Student: The starting design is an 85-residue minibinder against a Pseudanabaena protein of the nucleotidyl transferase AbiEii/AbiGii toxin family.

The target sequence is MQRQTISTILRNASVFDIKKWREVSLSNQPSNQNLPDSESVRRLFEMIKLQKIGDYLLVGGIAMLNYIEGRNTEDIDLVFDEGQISRVDGLEVISKDQDFCRAQFENIQIDLLLTNNKVFKYVLKNCSSRTSYADATDIAIASPVGLIILKLYALPSLYRQGQFDRATLYESDITQLLRKYPVTITEVLKPLKPPVLLGSDLEEVKNIFLDIQSRINKERDRFSKFQ

The binder starts as DDEDLIERLARLLLKILRKAGLIDDEFSDSSELVADRMARYIIRQIKSNKENPEDVAEEVLRNFADSLDPDRRRRRRRRRWWYLL

Co-folded model of the target and the binder:
Amino acid sequence: MQRQTISTILRNASVFDIKKWREVSLSNQPSNQNLPDSESVRRLFEMIKLQKIGDYLLVGGIAMLNYIEGRNTEDIDLVFDEGQISRVDGLEVISKDQDFCRAQFENIQIDLLLTNNKVFKYVLKNCSSRTSYADATDIAIASPVGLIILKLYALPSLYRQGQFDRATLYESDITQLLRKYPVTITEVLKPLKPPVLLGSDLEEVKNIFLDIQSRINKERDRFSKFQ
Amino acid sequence: DDEDLIERLARLLLKILRKAGLIDDEFSDSSELVADRMARYIIRQIKSNKENPEDVAEEVLRNFADSLDPDRRRRRRRRRWWYLL
Repeated sequence: MQRQTISTILRNASVFDIKKWREVSLSNQPSNQNLPDSESVRRLFEMIKLQKIGDYLLVGGIAMLNYIEGRNTEDIDLVFDEGQISRVDGLEVISKDQDFCRAQFENIQIDLLLTNNKVFKYVLKNCSSRTSYADATDIAIASPVGLIILKLYALPSLYRQGQFDRATLYESDITQLLRKYPVTITEVLKPLKPPVLLGSDLEEVKNIFLDIQSRINKERDRFSKFQ
Repeated sequence: DDEDLIERLARLLLKILRKAGLIDDEFSDSSELVADRMARYIIRQIKSNKENPEDVAEEVLRNFADSLDPDRRRRRRRRRWWYLL
């Protein structure tokens, strides 16, 4: 087959199977449960406090809810020290690799971002705040800077894997945080410099942040129009 | 200049994906954002990789369609930390 222009190739939908897509869409419908069971969450953080575990950070969708509205999530995501996992009674490890551990606590899924990874360690050390959640107090939570770093760090892989719906969600999260909090490109790129992100991945993250900032600035200018 | 190209490409992608049933019209705001992100990514890949533009666009569309496979999605979510944030 001869090569075609981009516009011609993009009009050729024959490479897509609409029946397969429809099956995927139905199976991936969001859960009607918007939040994890609050009693289980309270007991989890009570156990963490009882064991005097200080090297953790609440991240992900629950952490986003501390700063923005309307985020749906069913999982608890924590930056967590690998060596502390066994100290949490009732935490059952389902799977684990060098950067990540999926676990279960009672009826909730706990996803652990392990501090073996340099970015997760940086966010734990430099990007923490305190909050209350599910009747638990004095919970370590990622700051807006920390949340933006983690989502930017994920974006090149999401794009490369074709996960544009999730990439859109993460860029929306970053956009909402940048509307409310003064976060600079310098502070978010600091932990992402080589060798963490190389070459085109670092440039992609840079461009994504700047594109989001530009769109926010354009939104702010719309009230200056004259008719 | 790039913004005009991105906008035109995003509109084209949105029409193609809707006709192919790859984007749910009931969630049109998210569909427009997905098309915009896809267009921006295609343009970035063309500029940085010096590959044939048609090959880049085909790979991106194929990867998007593959990402909708529920078995691949479930496995990726369980084994890749970047799906969890």

How does it sit?

Tutor: The structures here are modelled, so every effect on binding is a prediction, not a measurement. The binder's first helix rests on target Leu10. Its second and third helices gather around target Phe164, using Val34, Met38, Tyr41, Val60 and Phe64. The tail, Trp81 to Leu85, lies among target residues including Phe100, Leu158 and Tyr170.

Student: What happens with Glu32 to Tyr and Phe64 to Tyr in the binder?

Tutor: The modelled interface improves, and this design becomes the current lead. Position 32, in the second helix, has no steady target contact either way. Tyr64 keeps the ring against target Phe164 and adds a hydrogen bond to Asp165. That hydroxyl is a plausible cause, though neither mutation is tried alone.

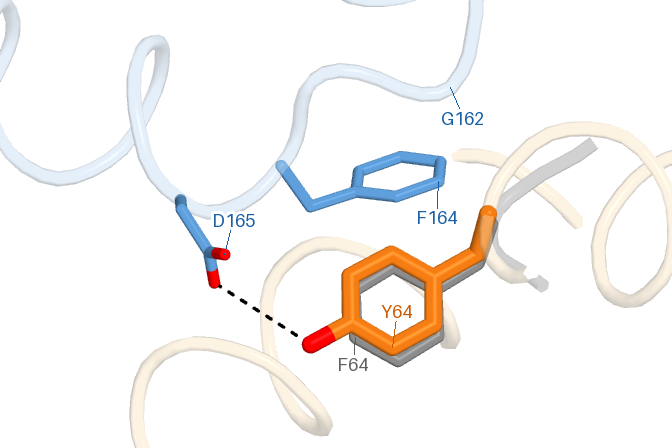
Phe64 to Tyr near target Gly162, Phe164 and Asp165, with the old side chain gray, the new one orange and target residues blue. The close-ups each come from a single predicted structure, whose polar contacts are dashed; some don't hold up in repeat predictions, and the text doesn't count them.

Student: And Leu33 to Gln with Val34 to Ile?

Tutor: Predicted binding is about the same, so the lead stands. In the second helix, Gln33 only grazes target Thr168, where leucine packed, while Ile34 meets Asp165 as valine did.

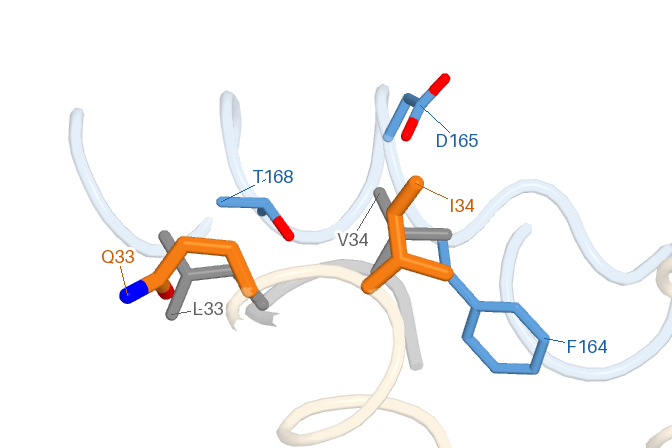
Leu33 to Gln and Val34 to Ile beside target Phe164, Asp165 and Thr168.

Student: What about Ile23 to Tyr?

Tutor: The model sees no real change, and the mutation is left behind. This loop position has no steady target contact as isoleucine, and even the larger tyrosine merely brushes target Ile18.

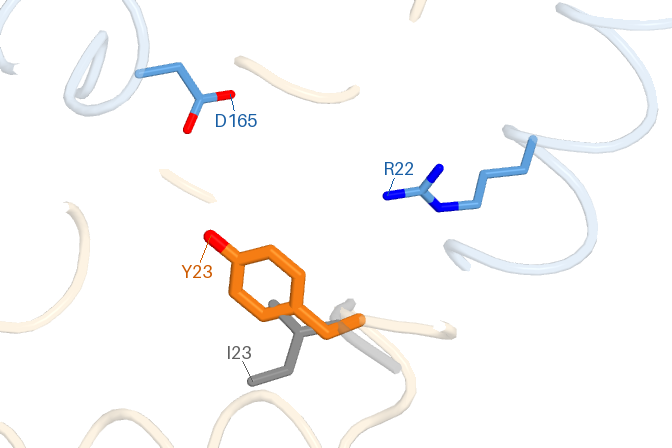
Ile23 to Tyr, shown with target Arg22 and Asp165.

Student: Suppose Leu33 to Gln comes with Val60 to Ala.

Tutor: That pair is computed to be favorable and gives the new lead. Gln33 packs on target Thr168, as leucine did. In the third helix, Ala60 only skims Phe164, where valine pressed against it, and binder Arg37 now reaches that ring. Since Gln33 appeared in a neutral pair, I suspect the smaller residue at 60 helps, perhaps by easing crowding.

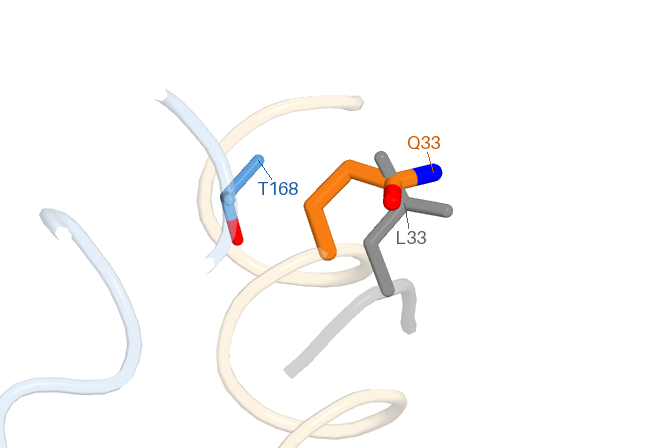
Leu33 to Gln next to target Thr168.

Student: How does Tyr41 to Glu fare?

Tutor: It is expected to be a far weaker binder and is discarded. Tyr41, in the second helix, lies against target Tyr159 and Phe164. With glutamate there is no reliable pose, so no new contacts can be described. Presumably a short, charged side chain is a poor substitute for a ring on this aromatic surface.

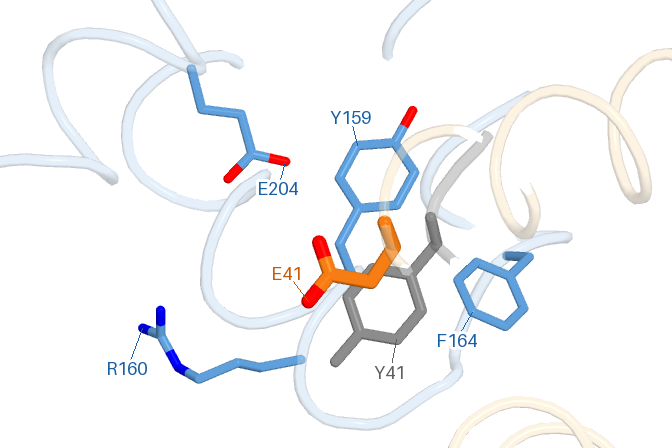
Tyr41 to Glu with target Tyr159, Arg160, Phe164 and Glu204.

Student: And Ala60 to Gly?

Tutor: The modelled interface deteriorates, so alanine stays. Both residues make only marginal contact with target Phe164, though binder Arg73 loses its salt bridge to Asp165. Glycine's flexibility may loosen the third helix.

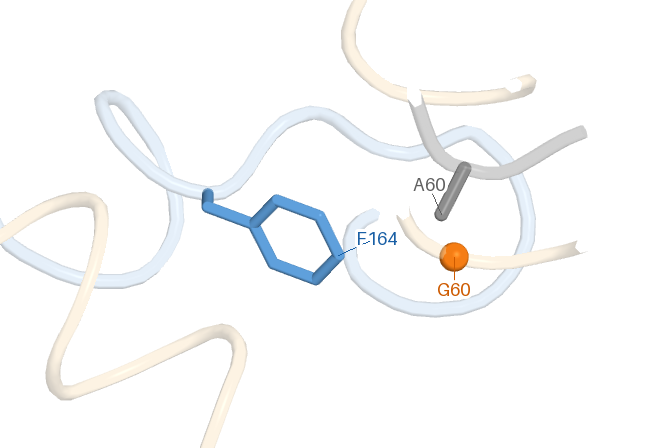
Ala60 to Gly beside target Phe164.

Student: What does Leu84 to Ser do?

Tutor: By the model, this design is more likely to bind, and it takes over as lead. Leucine at this tail position packs on target Phe100 and Asp111. Serine keeps those contacts and hydrogen-bonds to Arg102 and Asp111, while the backbone of binder Arg78 gains a bond to Ser95. A small hydroxyl seems to suit these charged neighbors better than a hydrocarbon does.

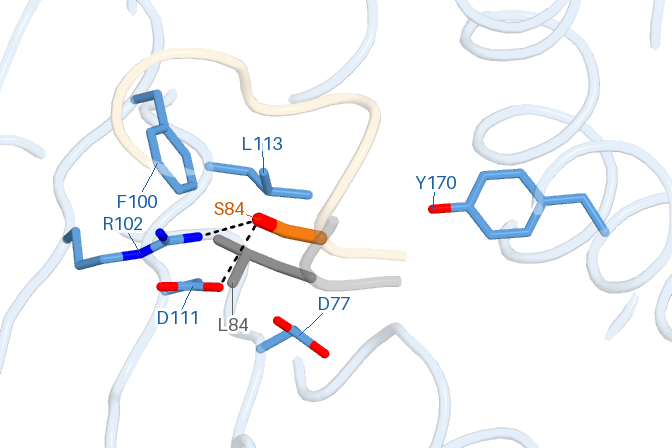
Leu84 to Ser among target Asp77, Phe100, Arg102, Asp111, Leu113 and Tyr170.

Student: How about Leu22 to Ala with Ser67 to Asn?

Tutor: Together they are computed to be unfavorable, and neither is kept. Loop residue Leu22 has no steady contact in the lead, and alanine just grazes target Ile18 and Arg22. Asn67, in the third helix, retains serine's hydrogen bond to the Gly162 backbone and adds bonds to the Gln161 backbone and Gln163. Those gains leave the decline unexplained.

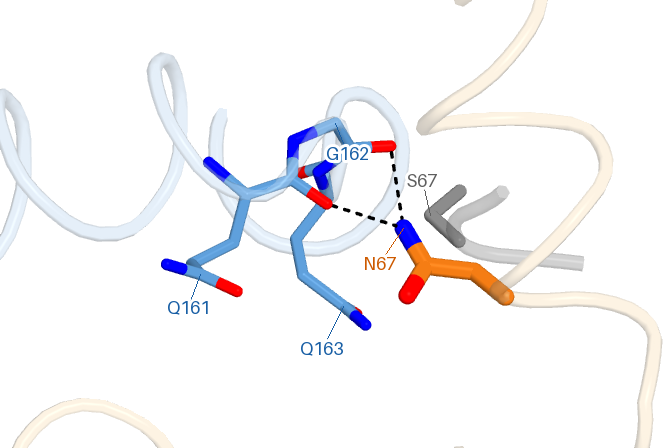
Ser67 to Asn near target Gln161, Gly162 and Gln163.

Student: And Ala20 to Ser?

Tutor: Expected binding holds level, and so the lead is unchanged. In the first helix, serine packs on target Ile18, which alanine hardly reached, but it forms no hydrogen bond to the target.

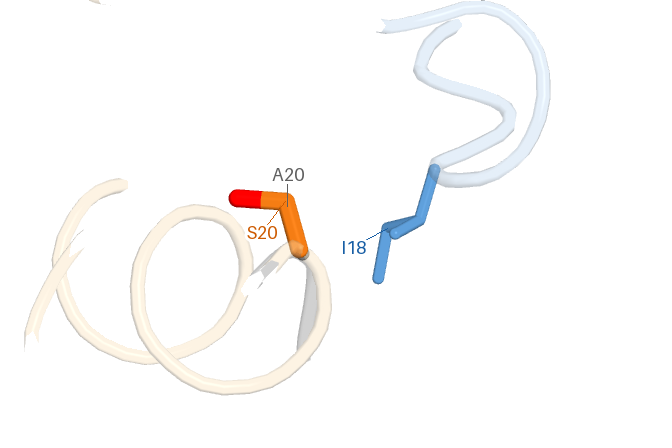
Ala20 to Ser by target Ile18, with the old binder laid onto the new pose.

Student: What comes of Ala60 to Val?

Tutor: The design is much less likely to bind, by the model, so Ala60 remains. Valine restores fuller packing on target Phe164, yet its branched side chain may crowd the site, and it favors a helix less than alanine does. This single reversal supports crediting Ala60 for the earlier gain alongside Gln33.

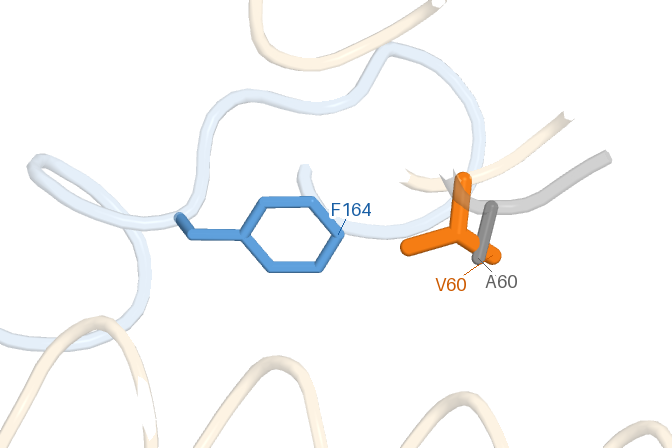
Ala60 to Val against target Phe164.

Student: What about Leu61 to Ile with Ser84 to Gln?

Tutor: A weaker binder is expected, and the pair is dropped. Position 61, in the third helix, has no steady target contact before or after. Gln84 bonds to target Gln161, giving up serine's contacts with Phe100, Arg102 and Asp111. The pose shifts, and binder Trp81 leaves Phe120 and Tyr153. Glutamine may be too long for serine's niche, though Ile61 could contribute.

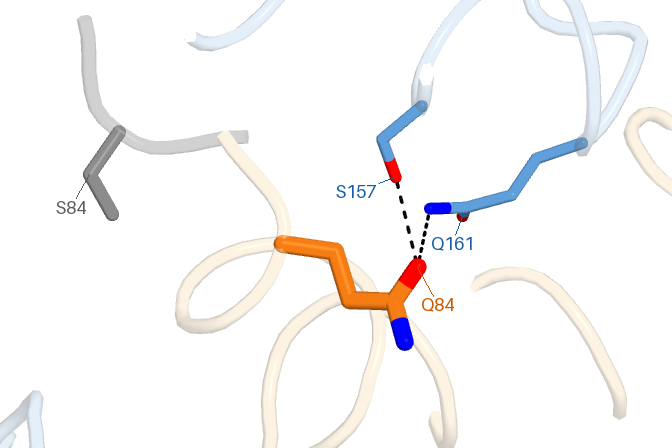
Ser84 to Gln with target Ser157 and Gln161, the old binder laid onto the new pose.

Student: And Arg37 to Val?

Tutor: This mutation is computed to be favorable and is carried forward. Arg37, in the second helix, packs on target Tyr159, Phe164, Thr168 and Glu171. It forms a salt bridge with Glu171 but also lies near the like-charged Arg215. Valine keeps only the packing on Thr168 and Glu171, while binder Val34 gains contact with Phe164 and Asp1 pairs with Lys218. Relief from repulsion and bulk may outweigh the lost salt bridge.

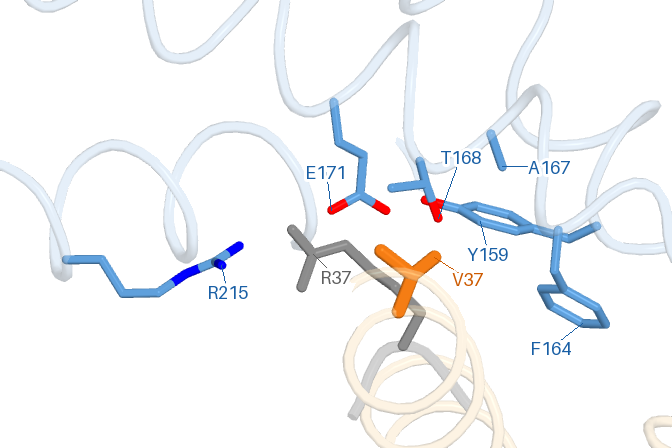
Arg37 to Val amid target Tyr159, Phe164, Ala167, Thr168, Glu171 and Arg215.

Student: What of Glu7 to Ala with Lys15 to Arg?

Tutor: The prediction hardly moves, so neither is adopted. Both sit in the first helix without steady target contact, before or after. Binder Asp1 loses its salt bridge to target Lys218, apparently at little cost.

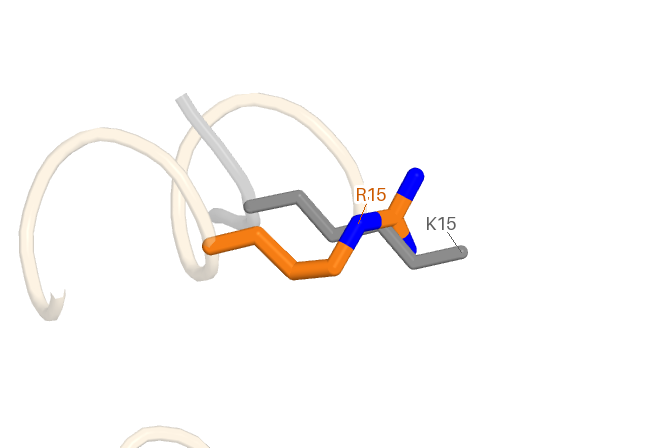
Lys15 to Arg, with no target residue close enough to draw.

Student: How does Met38 to Ala turn out?

Tutor: The modelled interface gets worse, and methionine stays. Alanine still touches target Phe164, but probably fills the space less well. Binder Arg44, Ser67 and Arg77 also lose their hydrogen bonds to target Tyr159, Gly162 and Arg102, respectively.

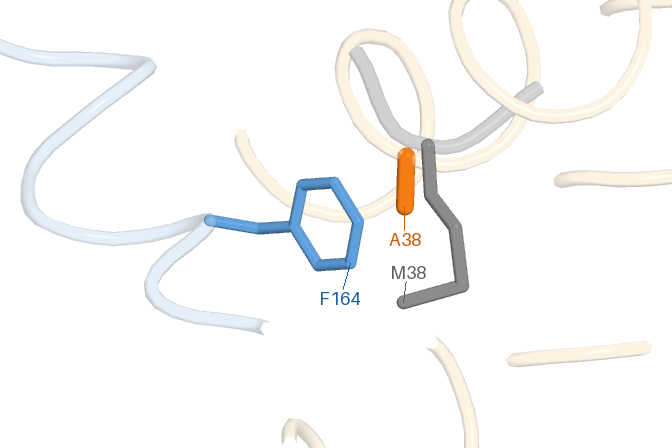
Met38 to Ala next to target Phe164.

Student: And Leu22 to Lys with Tyr64 to Arg?

Tutor: The combination is computed to be strongly unfavorable and is set aside. Leu22 now packs on target Trp21 and Val24, whereas lysine keeps only Trp21 and bonds to its backbone. Arg64 still touches Phe164 and forms a salt bridge with Asp165, but binder Ala60 loses contact with Phe164. Both mutations put charge against hydrophobic surface, so either could be responsible.

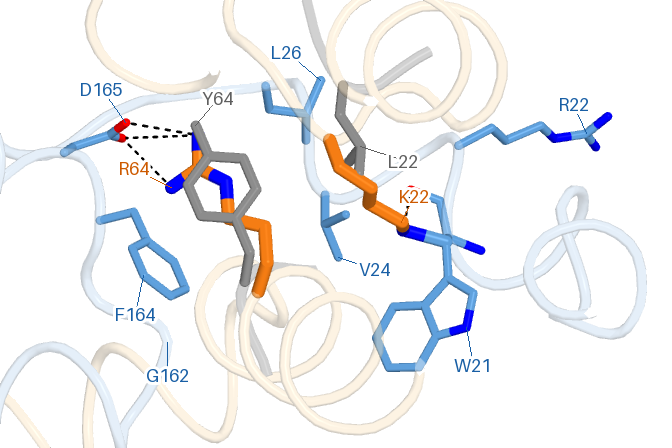
Leu22 to Lys and Tyr64 to Arg with target Trp21, Arg22, Val24, Leu26, Gly162, Phe164 and Asp165.

Student: What happens with Ala60 to Arg?

Tutor: The model expects a much weaker binder, so the lead holds. Arginine reaches target Arg160 as well as Phe164, which alanine already touches in this lead. The pose shifts, and binder Arg44 and Ser67 lose their hydrogen bonds to Tyr159 and Gly162. As with valine, there seems to be too little room.

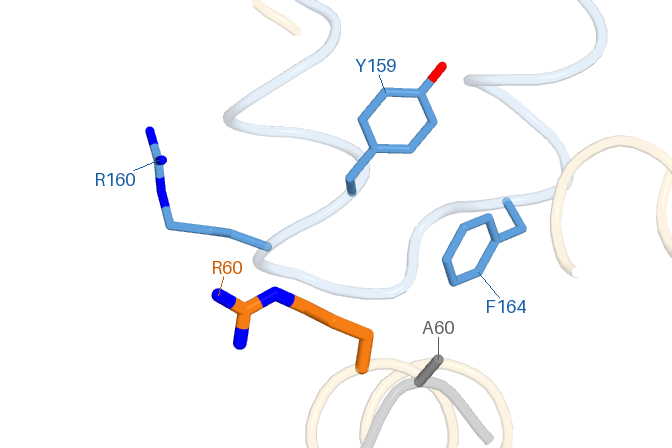
Ala60 to Arg near target Tyr159, Arg160 and Phe164.

Student: And Lys15 to Arg with Val34 to Ile?

Tutor: Predicted binding is essentially unchanged, and the lead stays. Position 15 remains without steady contact, and Ile34 packs on target Phe164 and Asp165 just as valine does.

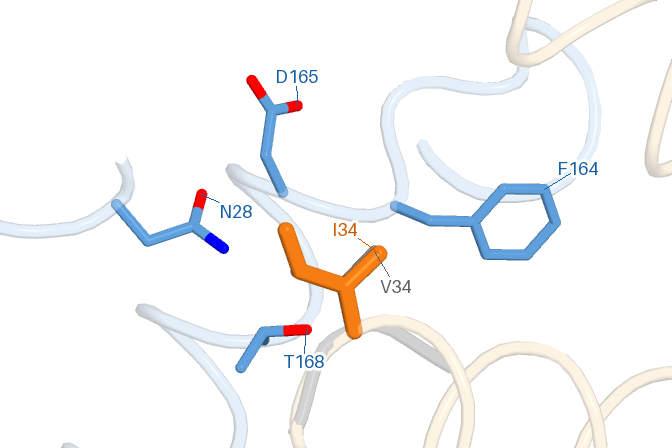
Val34 to Ile with target Asn28, Phe164, Asp165 and Thr168.

Student: Which design comes out best overall?

Tutor: The one carrying Glu32 to Tyr, Leu33 to Gln, Arg37 to Val, Val60 to Ala, Phe64 to Tyr and Leu84 to Ser. It is expected to be a far stronger binder than the start, and its interface is predicted with confidence.

Its sequence is DDEDLIERLARLLLKILRKAGLIDDEFSDSSYQVADVMARYIIRQIKSNKENPEDVAEEALRNYADSLDPDRRRRRRRRRWWYSL

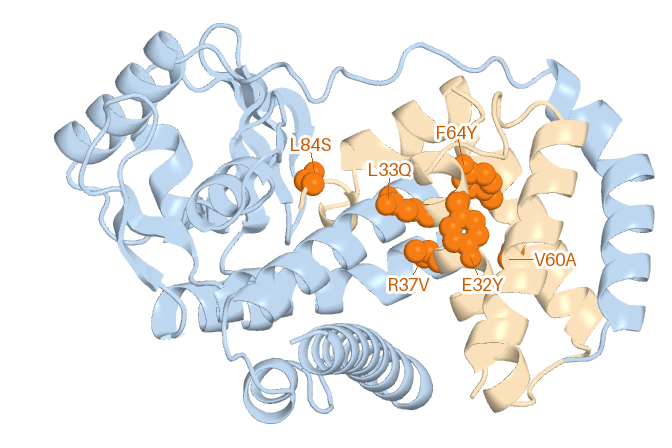
The final complex, with the target pale blue, the binder pale orange and side chains that differ from the start as orange spheres.

Student: So what does this target want from a binder?

Tutor: The predictions favor a fitted, largely hydrophobic surround for target Phe164. On the binder, that means an aromatic ring at 41, methionine's bulk at 38, valine or isoleucine at 34, and alanine at 60. Tyrosine at 64 also appears to suit, though it is never changed in isolation. At 37, near target Arg215, compact valine is preferred to arginine.

In the tail, the predictions favor a small hydroxyl at 84 to bond with target Arg102 and Asp111. Binder Trp81, Trp82, Tyr83 and Leu85 supply extensive packing around it, although no substitutions test them.

They argue against glutamate at 41, alanine at 38, and glycine or larger residues at 60, and more tentatively against glutamine at 84 or positive charge at 22 and 64. Changes at 7, 15, 20 and 23 do little, and an added hydrogen bond or salt bridge does not by itself ensure stronger predicted binding.